# Reading the interface between a helical minibinder and toxin CcdB

The starting design was an 88-residue minibinder that lay against toxin CcdB from Providencia using its first two helices and the loop between them.

Target sequence: MQFIVYEYKRVSHYKMFIDVQSDIVDTPGRRMVIPLVESHNLSEIVNHLLFPIVKVNGNDYRVMTTELSSVSGSVMGEVIADISADADTIKNAINVLFWGI

Starting binder: MSEKERELVELGIDRAPEYIRRLREPGLDPDEAEMLSSGLIFAMRVLLRAAGREEEIPEVTRMARAKDAESLERVGEIYRELVREIRQ

The two are predicted to dock like this:
Amino acid sequence: MQFIVYEYKRVSHYKMFIDVQSDIVDTPGRRMVIPLVESHNLSEIVNHLLFPIVKVNGNDYRVMTTELSSVSGSVMGEVIADISADADTIKNAINVLFWGI
Amino acid sequence: MSEKERELVELGIDRAPEYIRRLREPGLDPDEAEMLSSGLIFAMRVLLRAAGREEEIPEVTRMARAKDAESLERVGEIYRELVREIRQ
């Protein structure tokens, strides 16, 4: 579901990701996602518009927009959070990725 | 070079070695590999542009997508050249 944060179910350096695919777009067995990493893993100088900070259950994460990819439904684990309140921030980051606005 | 371009260059310098290192790990999950490759392609494109080597973008992209050990070694060599050239 769009703007839901899921656990990365398989063994991975990625722990969680945000589903960014529209709920009306059906791609059987796959979803377009952006991984989240703990905010302290990136320098404060790194572009905040392209790599925005979002809060997930009280902790700060960076939206790693340039690492956007599709994933198999089999790696979509437990629901961690709904961050639809940050939808505009995330959409803006995606717009930077694709159109450089 | 604009401030926005400089920020992306610094990101590319910081992140590209990590992408390469992770992509070389045995047993890497295929979906994780695609995320890392996407990040590596973006990072290398930024560095190639900053060094004035845009003509190499298609071949470096191909190697980053291929992900085999020889291709990743070559991408690593190019990365080190680019960092030296940018920081001169």

All structures here were predicted by computer, and all outcomes were calculated from their interfaces rather than measured.

Binder helix 1 ran past target V46, N47 and F51 and reached target E67. The loop and the start of helix 2 presented the acidic D29, D31 and E32 to a surface including target Y8, R10, H13 and R30. Further along helix 2, M35 and L36 met target Y14, while F42 rested on target L50 and T66.

Each mutant was made from, and compared with, the best design up to that point, called the incumbent. Residues belong to the binder unless marked as the target's.

## The contact faces of helices 1 and 2

The first mutant was R15I/D31P/L36M. R15 had formed a salt bridge with target E67, D31 had paired with target R10 and R30, and L36 had leaned on target Y14. Computed binding went down sharply, and the binder could not be placed reliably. Removing salt bridges at two separate sites was a plausible cause, although no single mutation could be blamed.

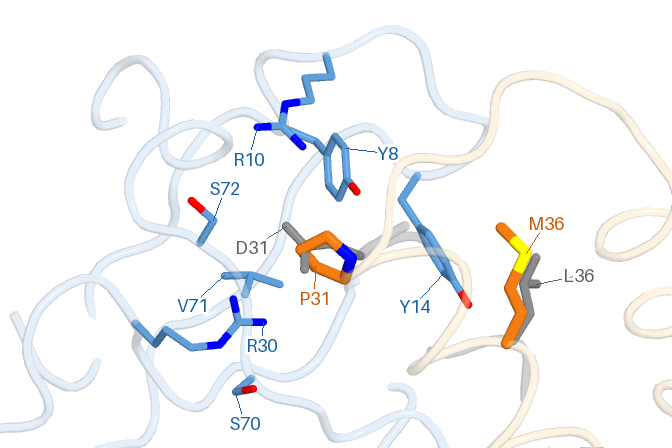
D31P and L36M, laid onto the earlier pose near target Y8, R10, Y14 and R30, with old side chains gray, new ones orange and target residues blue. These views use one predicted model apiece and draw its polar contacts as dashes; the text follows the consensus of the predictions, so the two can differ.

E7Q/G39Y changed a glutamate hydrogen-bonded to target N47 and a glycine that grazed target T66 and E67. It was a far poorer predicted binder, with no dependable docking arrangement. Glycine lets a helix approach another surface closely, so the tyrosine ring may have had nowhere to go.

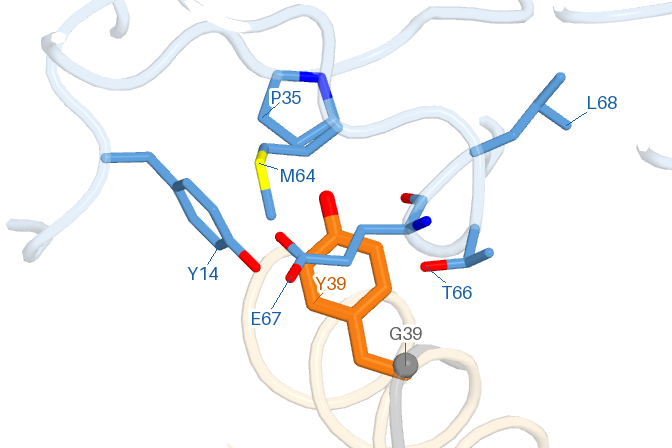
G39Y, superimposed on the earlier pose beside target M64, T66, E67 and L68.

In L11F/E32K, the original leucine had sat against target V46 and F51, and the glutamate had made hydrogen bonds to target S12 and H13. The modelled interface deteriorated severely, leaving the binder's position uncertain. Either the ring fitted badly, or lysine, a hydrogen-bond donor, could not replace an acceptor of opposite charge.

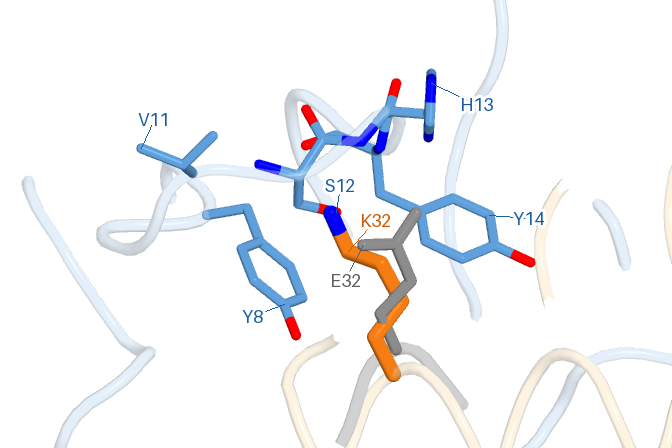
E32K, overlaid on the earlier pose with target Y8, S12, H13 and Y14.

L11F alone replaced the same leucine beside target V46 and F51. Computed binding went up, and this mutant became the incumbent. F11 lay against target F51, although the contact with target V46 faded, as did the hydrogen bonds from E7 to target N47 and from S38 to the target T66 backbone. Aromatic packing may have outweighed those losses. The comparison also pointed to E32K as the damaging half of the previous pair.

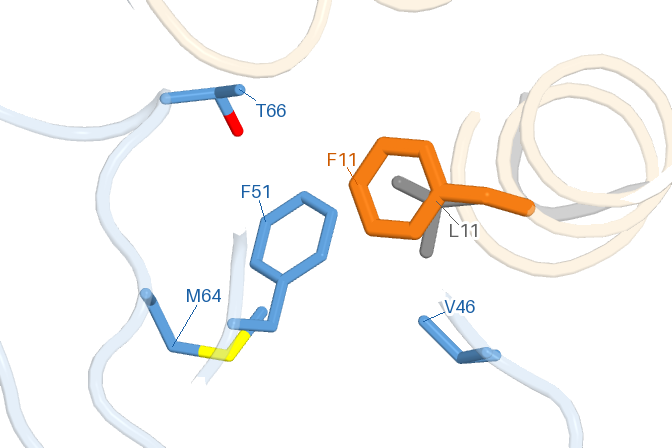
L11F with target V46, F51, M64 and T66.

G12A/S38N altered a glycine with no lasting target contact and a serine resting on target E67. The modelled interface improved, and both mutations were kept. N38 hydrogen-bonded to the target L68 backbone, F11 picked up target V46, and M35 lost target Y8. A12 stayed clear of the target. Alanine may have steadied helix 1, or asparagine's longer reach may have helped, but the two effects could not be separated.

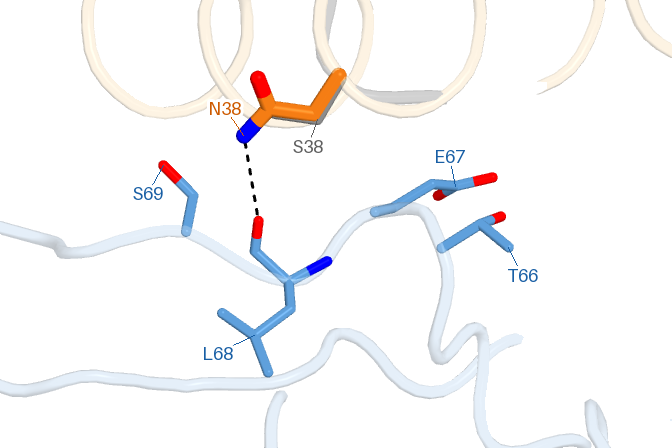
S38N beside target T66, E67, L68 and S69.

## The rim and the acidic cluster

E34N/E85I replaced two glutamates, one skimming target S69 and the other, on helix 4, without a regular target partner. The result was a better predicted binder and the new incumbent. N34 still only brushed target S69 and I85 found no partner, so the contacts did not explain the gain.

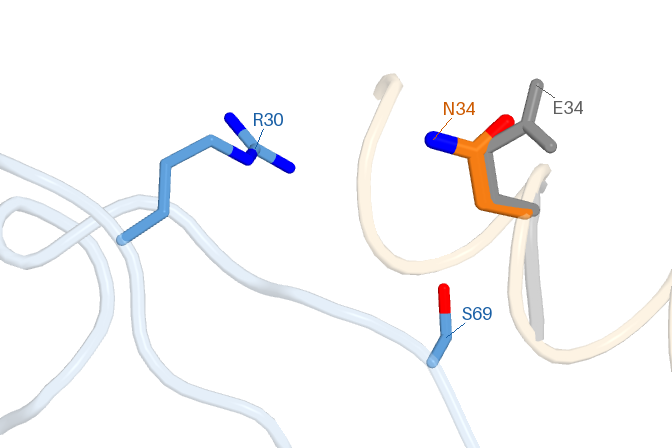
E34N near target R30 and S69.

Next came E7A/E25D/E32L. E7 had been marginally in contact with target I45 and N47, E25 had hydrogen-bonded to target H13, and E32 had bonded to target S12 and the target H13 backbone. Computed binding fell steeply. A7 remained peripheral, D25 no longer held target H13, and L32 lay on target H13 and Y14 without hydrogen bonds. M35 and L36 also slipped off target Y14. Nonpolar contact seemed a poor substitute for the polar network around this target loop.

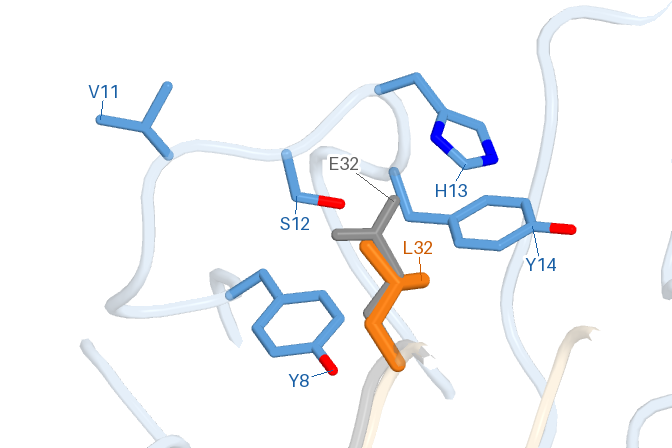
E32L against target Y8, S12, H13 and Y14.

E10A shortened a side chain that just reached target I45. The modelled interface was essentially unchanged, and the incumbent stayed. Alanine made the same faint contact, suggesting that this carboxylate contributed little.

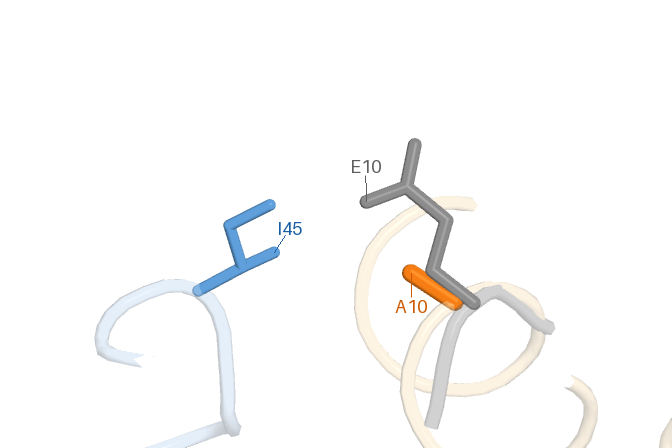
E10A next to target I45.

D31W replaced an aspartate that had a salt bridge to target R30, a hydrogen bond to the target S72 backbone and contact with target V71. This was a much poorer predicted binder. Tryptophan spread over target R30, S70, V71, S72 and V75 but made neither polar interaction. As a lone mutation, it gave good evidence that charge pairing and hydrogen bonding mattered more here than covering surface.

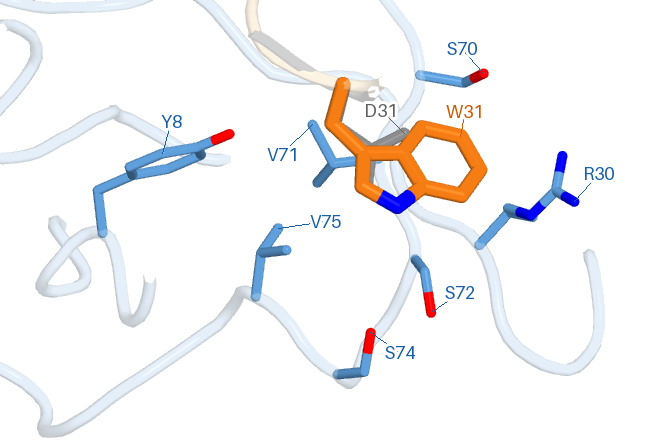
D31W among target R30, S70, V71, S72 and V75.

E10V/D31V put valines in place of the glutamate near target I45 and the aspartate paired with target R30. The modelled interface deteriorated greatly. V10 settled on target I45 and V31 on target Y8 and V71, while several surrounding contacts shifted. Like tryptophan, valine could not supply the polar bonds of D31, which probably accounted for the decline.

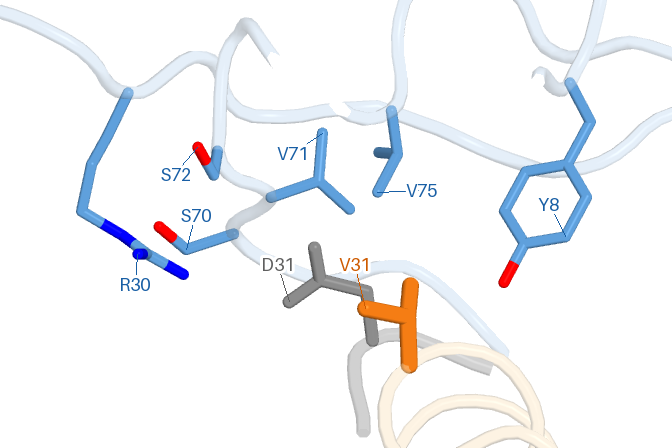
D31V with target Y8, R30, V71 and S72.

In E7Q/D29W/N38S, E7 had lain at the edge of target I45 and N47, D29 had hydrogen-bonded to target Y8 and touched target R10, and N38 had bonded to the target L68 backbone. Computed binding went far down. Q7 stayed marginal, S38 bonded to the backbone of target T66 and L68, and W29 retained only target R10. D31 and E32 lost their bonds to the backbone of target S72 and H13, respectively, so the bulky ring may have displaced the whole acidic cluster.

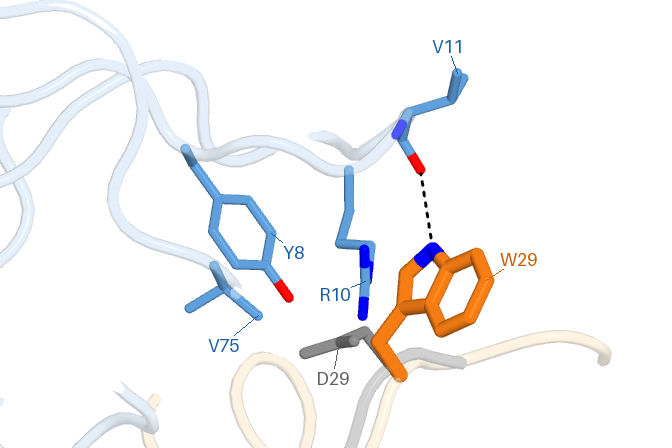
D29W beside target Y8, R10, V11 and V75.

## The hydrophobic contacts and their neighbours

F11Y/M35Y changed the phenylalanine lying on target V46, F51 and, by now, M64, together with the methionine against target Y14 and P35. The mutant was a far poorer predicted binder and had no trustworthy placement. A hydroxyl may have been costly to bury at position 11, or a rigid ring may not have fitted where flexible methionine had.

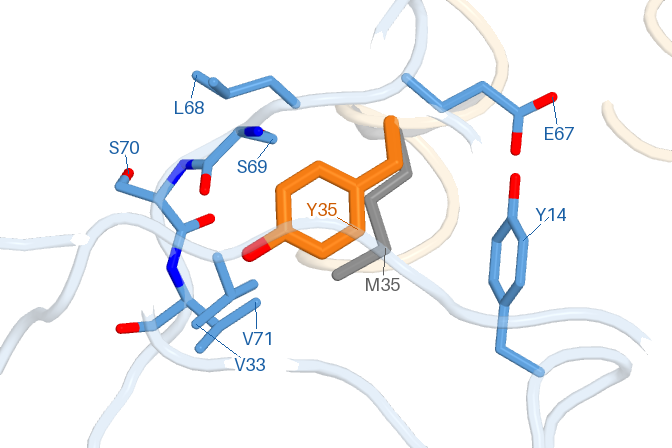
M35Y, laid onto the earlier pose near target Y14, V33, E67, S69 and V71.

K4E/R15K/L36V involved a lysine with no persistent target contact, the arginine paired with target E67, and the leucine on target Y14. The modelled interface improved, and all three mutations passed into the incumbent. E4 remained off the interface, K15 gave up the salt bridge and only skirted target L42, M64 and E67, and V36 kept target Y14. Meanwhile M35 gained target E67, S69 and V71. The smaller valine perhaps let helix 2 settle closer, though its role was not isolated.

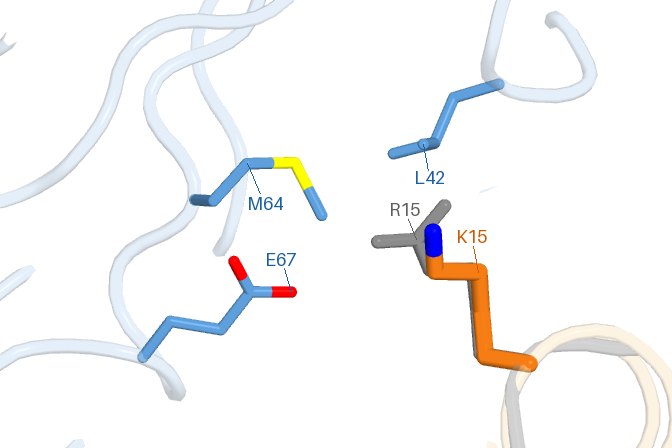
R15K with target L42, M64 and E67.

F11M/F42L exchanged two aromatic rings, the first against target V46, F51 and M64, the second against target L50 and T66. Computed binding dropped a long way. M11 lost target M64 and L42 lost target L50. Both replacements were hydrophobic, which suggested that this patch also called for the breadth of a ring at one or both positions.

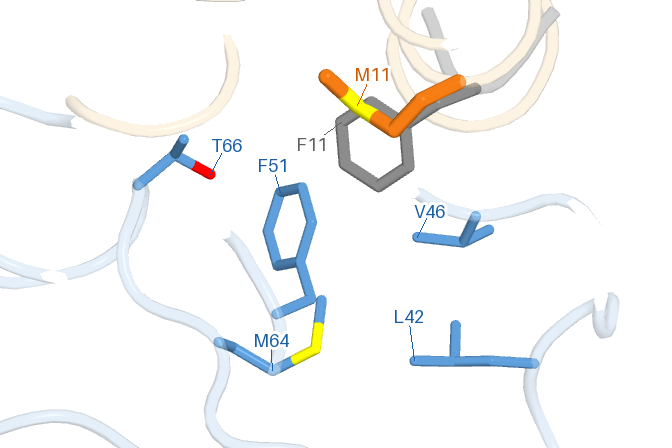
F11M among target L42, V46, F51, M64 and T66.

G39L added a side chain where glycine had lightly met target T66 and E67. The modelled interface deteriorated drastically, and no convincing complex emerged. Together with the earlier tyrosine mutant, this single mutation implied that helix 2 passed too close to the target for a large side chain here.

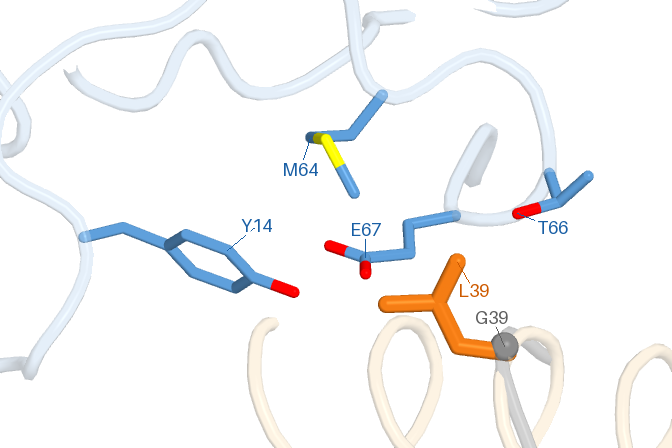
G39L, superimposed on the earlier pose with target Y14, M64, T66 and E67.

E7V/E32R changed the peripheral glutamate near target I45 and N47 and the one hydrogen-bonded to target S12 and H13. A much poorer predicted binder resulted, with no reliable orientation on the target. Lysine, leucine and arginine at position 32 had now all accompanied large losses. None came alone, but all lacked the side-chain acceptors that this target loop appeared to need.

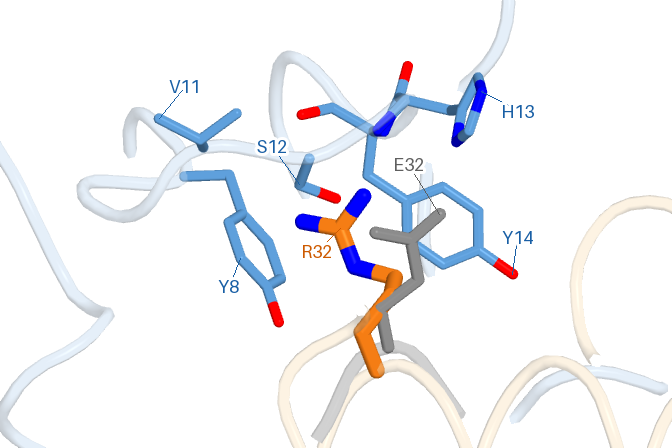
E32R, overlaid on the earlier pose beside target Y8, S12, H13 and Y14.

F11G/N34R replaced the ring on target V46, F51 and M64 and the asparagine brushing target S69. Computed binding went down heavily, and the binding mode became uncertain. Glycine probably left the hydrophobic patch uncovered and loosened helix 1, although the added positive charge near target R30 could also have contributed.

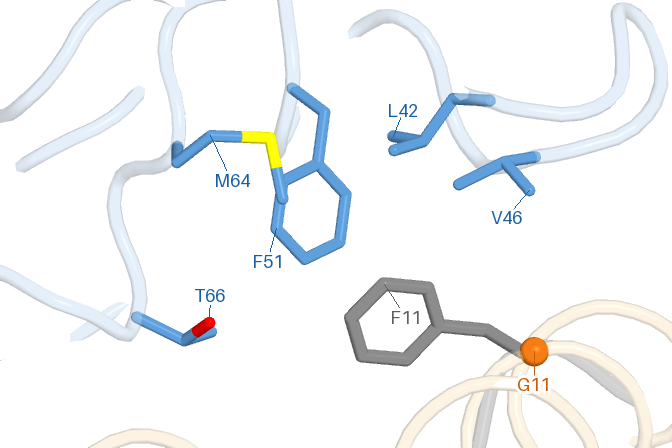
F11G, laid onto the earlier pose near target L42, V46, F51 and M64.

## The interface as a whole

The best design was the incumbent established by K4E/R15K/L36V. It carried K4E/L11F/G12A/R15K/E34N/L36V/S38N/E85I and was a far better predicted binder than the starting design, with a confidently modelled interface.

Final binder: MSEEERELVEFAIDKAPEYIRRLREPGLDPDEANMVSNGLIFAMRVLLRAAGREEEIPEVTRMARAKDAESLERVGEIYRELVRIIRQ

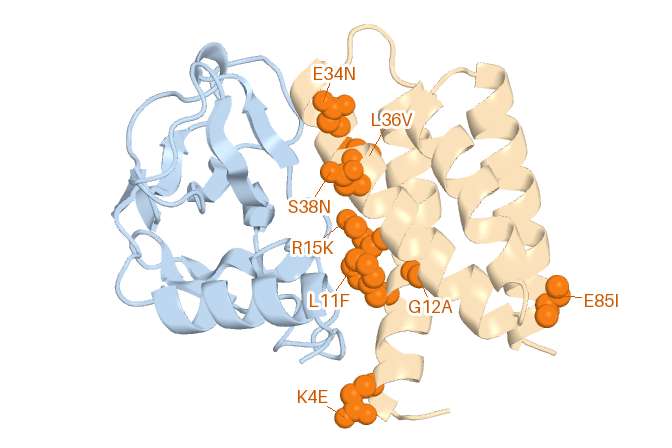
The final complex, with the target pale blue, the binder pale orange and side chains that differ from the start shown as orange spheres.

The predictions favored an acidic cluster at one end of the interface. D29 engaged target Y8 and R10, D31 paired with target R10 and R30, and E32 hydrogen-bonded to target S12 and the target H13 backbone. Further hydrogen bonds ran from E25 to target H13, from Y19 to target E67 and from N38 to the target L68 backbone. By contrast, the charge at position 10 and the salt bridge from position 15 appeared dispensable.

At the other end, they favored phenylalanines, with F11 on target V46, F51 and M64 and F42 on target L50 and T66. Between the ends, the preferred arrangement had flexible M35 and compact V36 against target Y14, and glycine at position 39.

The clearest things to avoid were bulk at position 39 and a hydrophobic replacement for D31. Evidence from combined mutations also argued against basic or nonpolar residues at 32, large rings at 29 or 35, and giving up the phenylalanines at 11 and 42. In these models, extra nonpolar contact did not make up for a lost, well-placed carboxylate.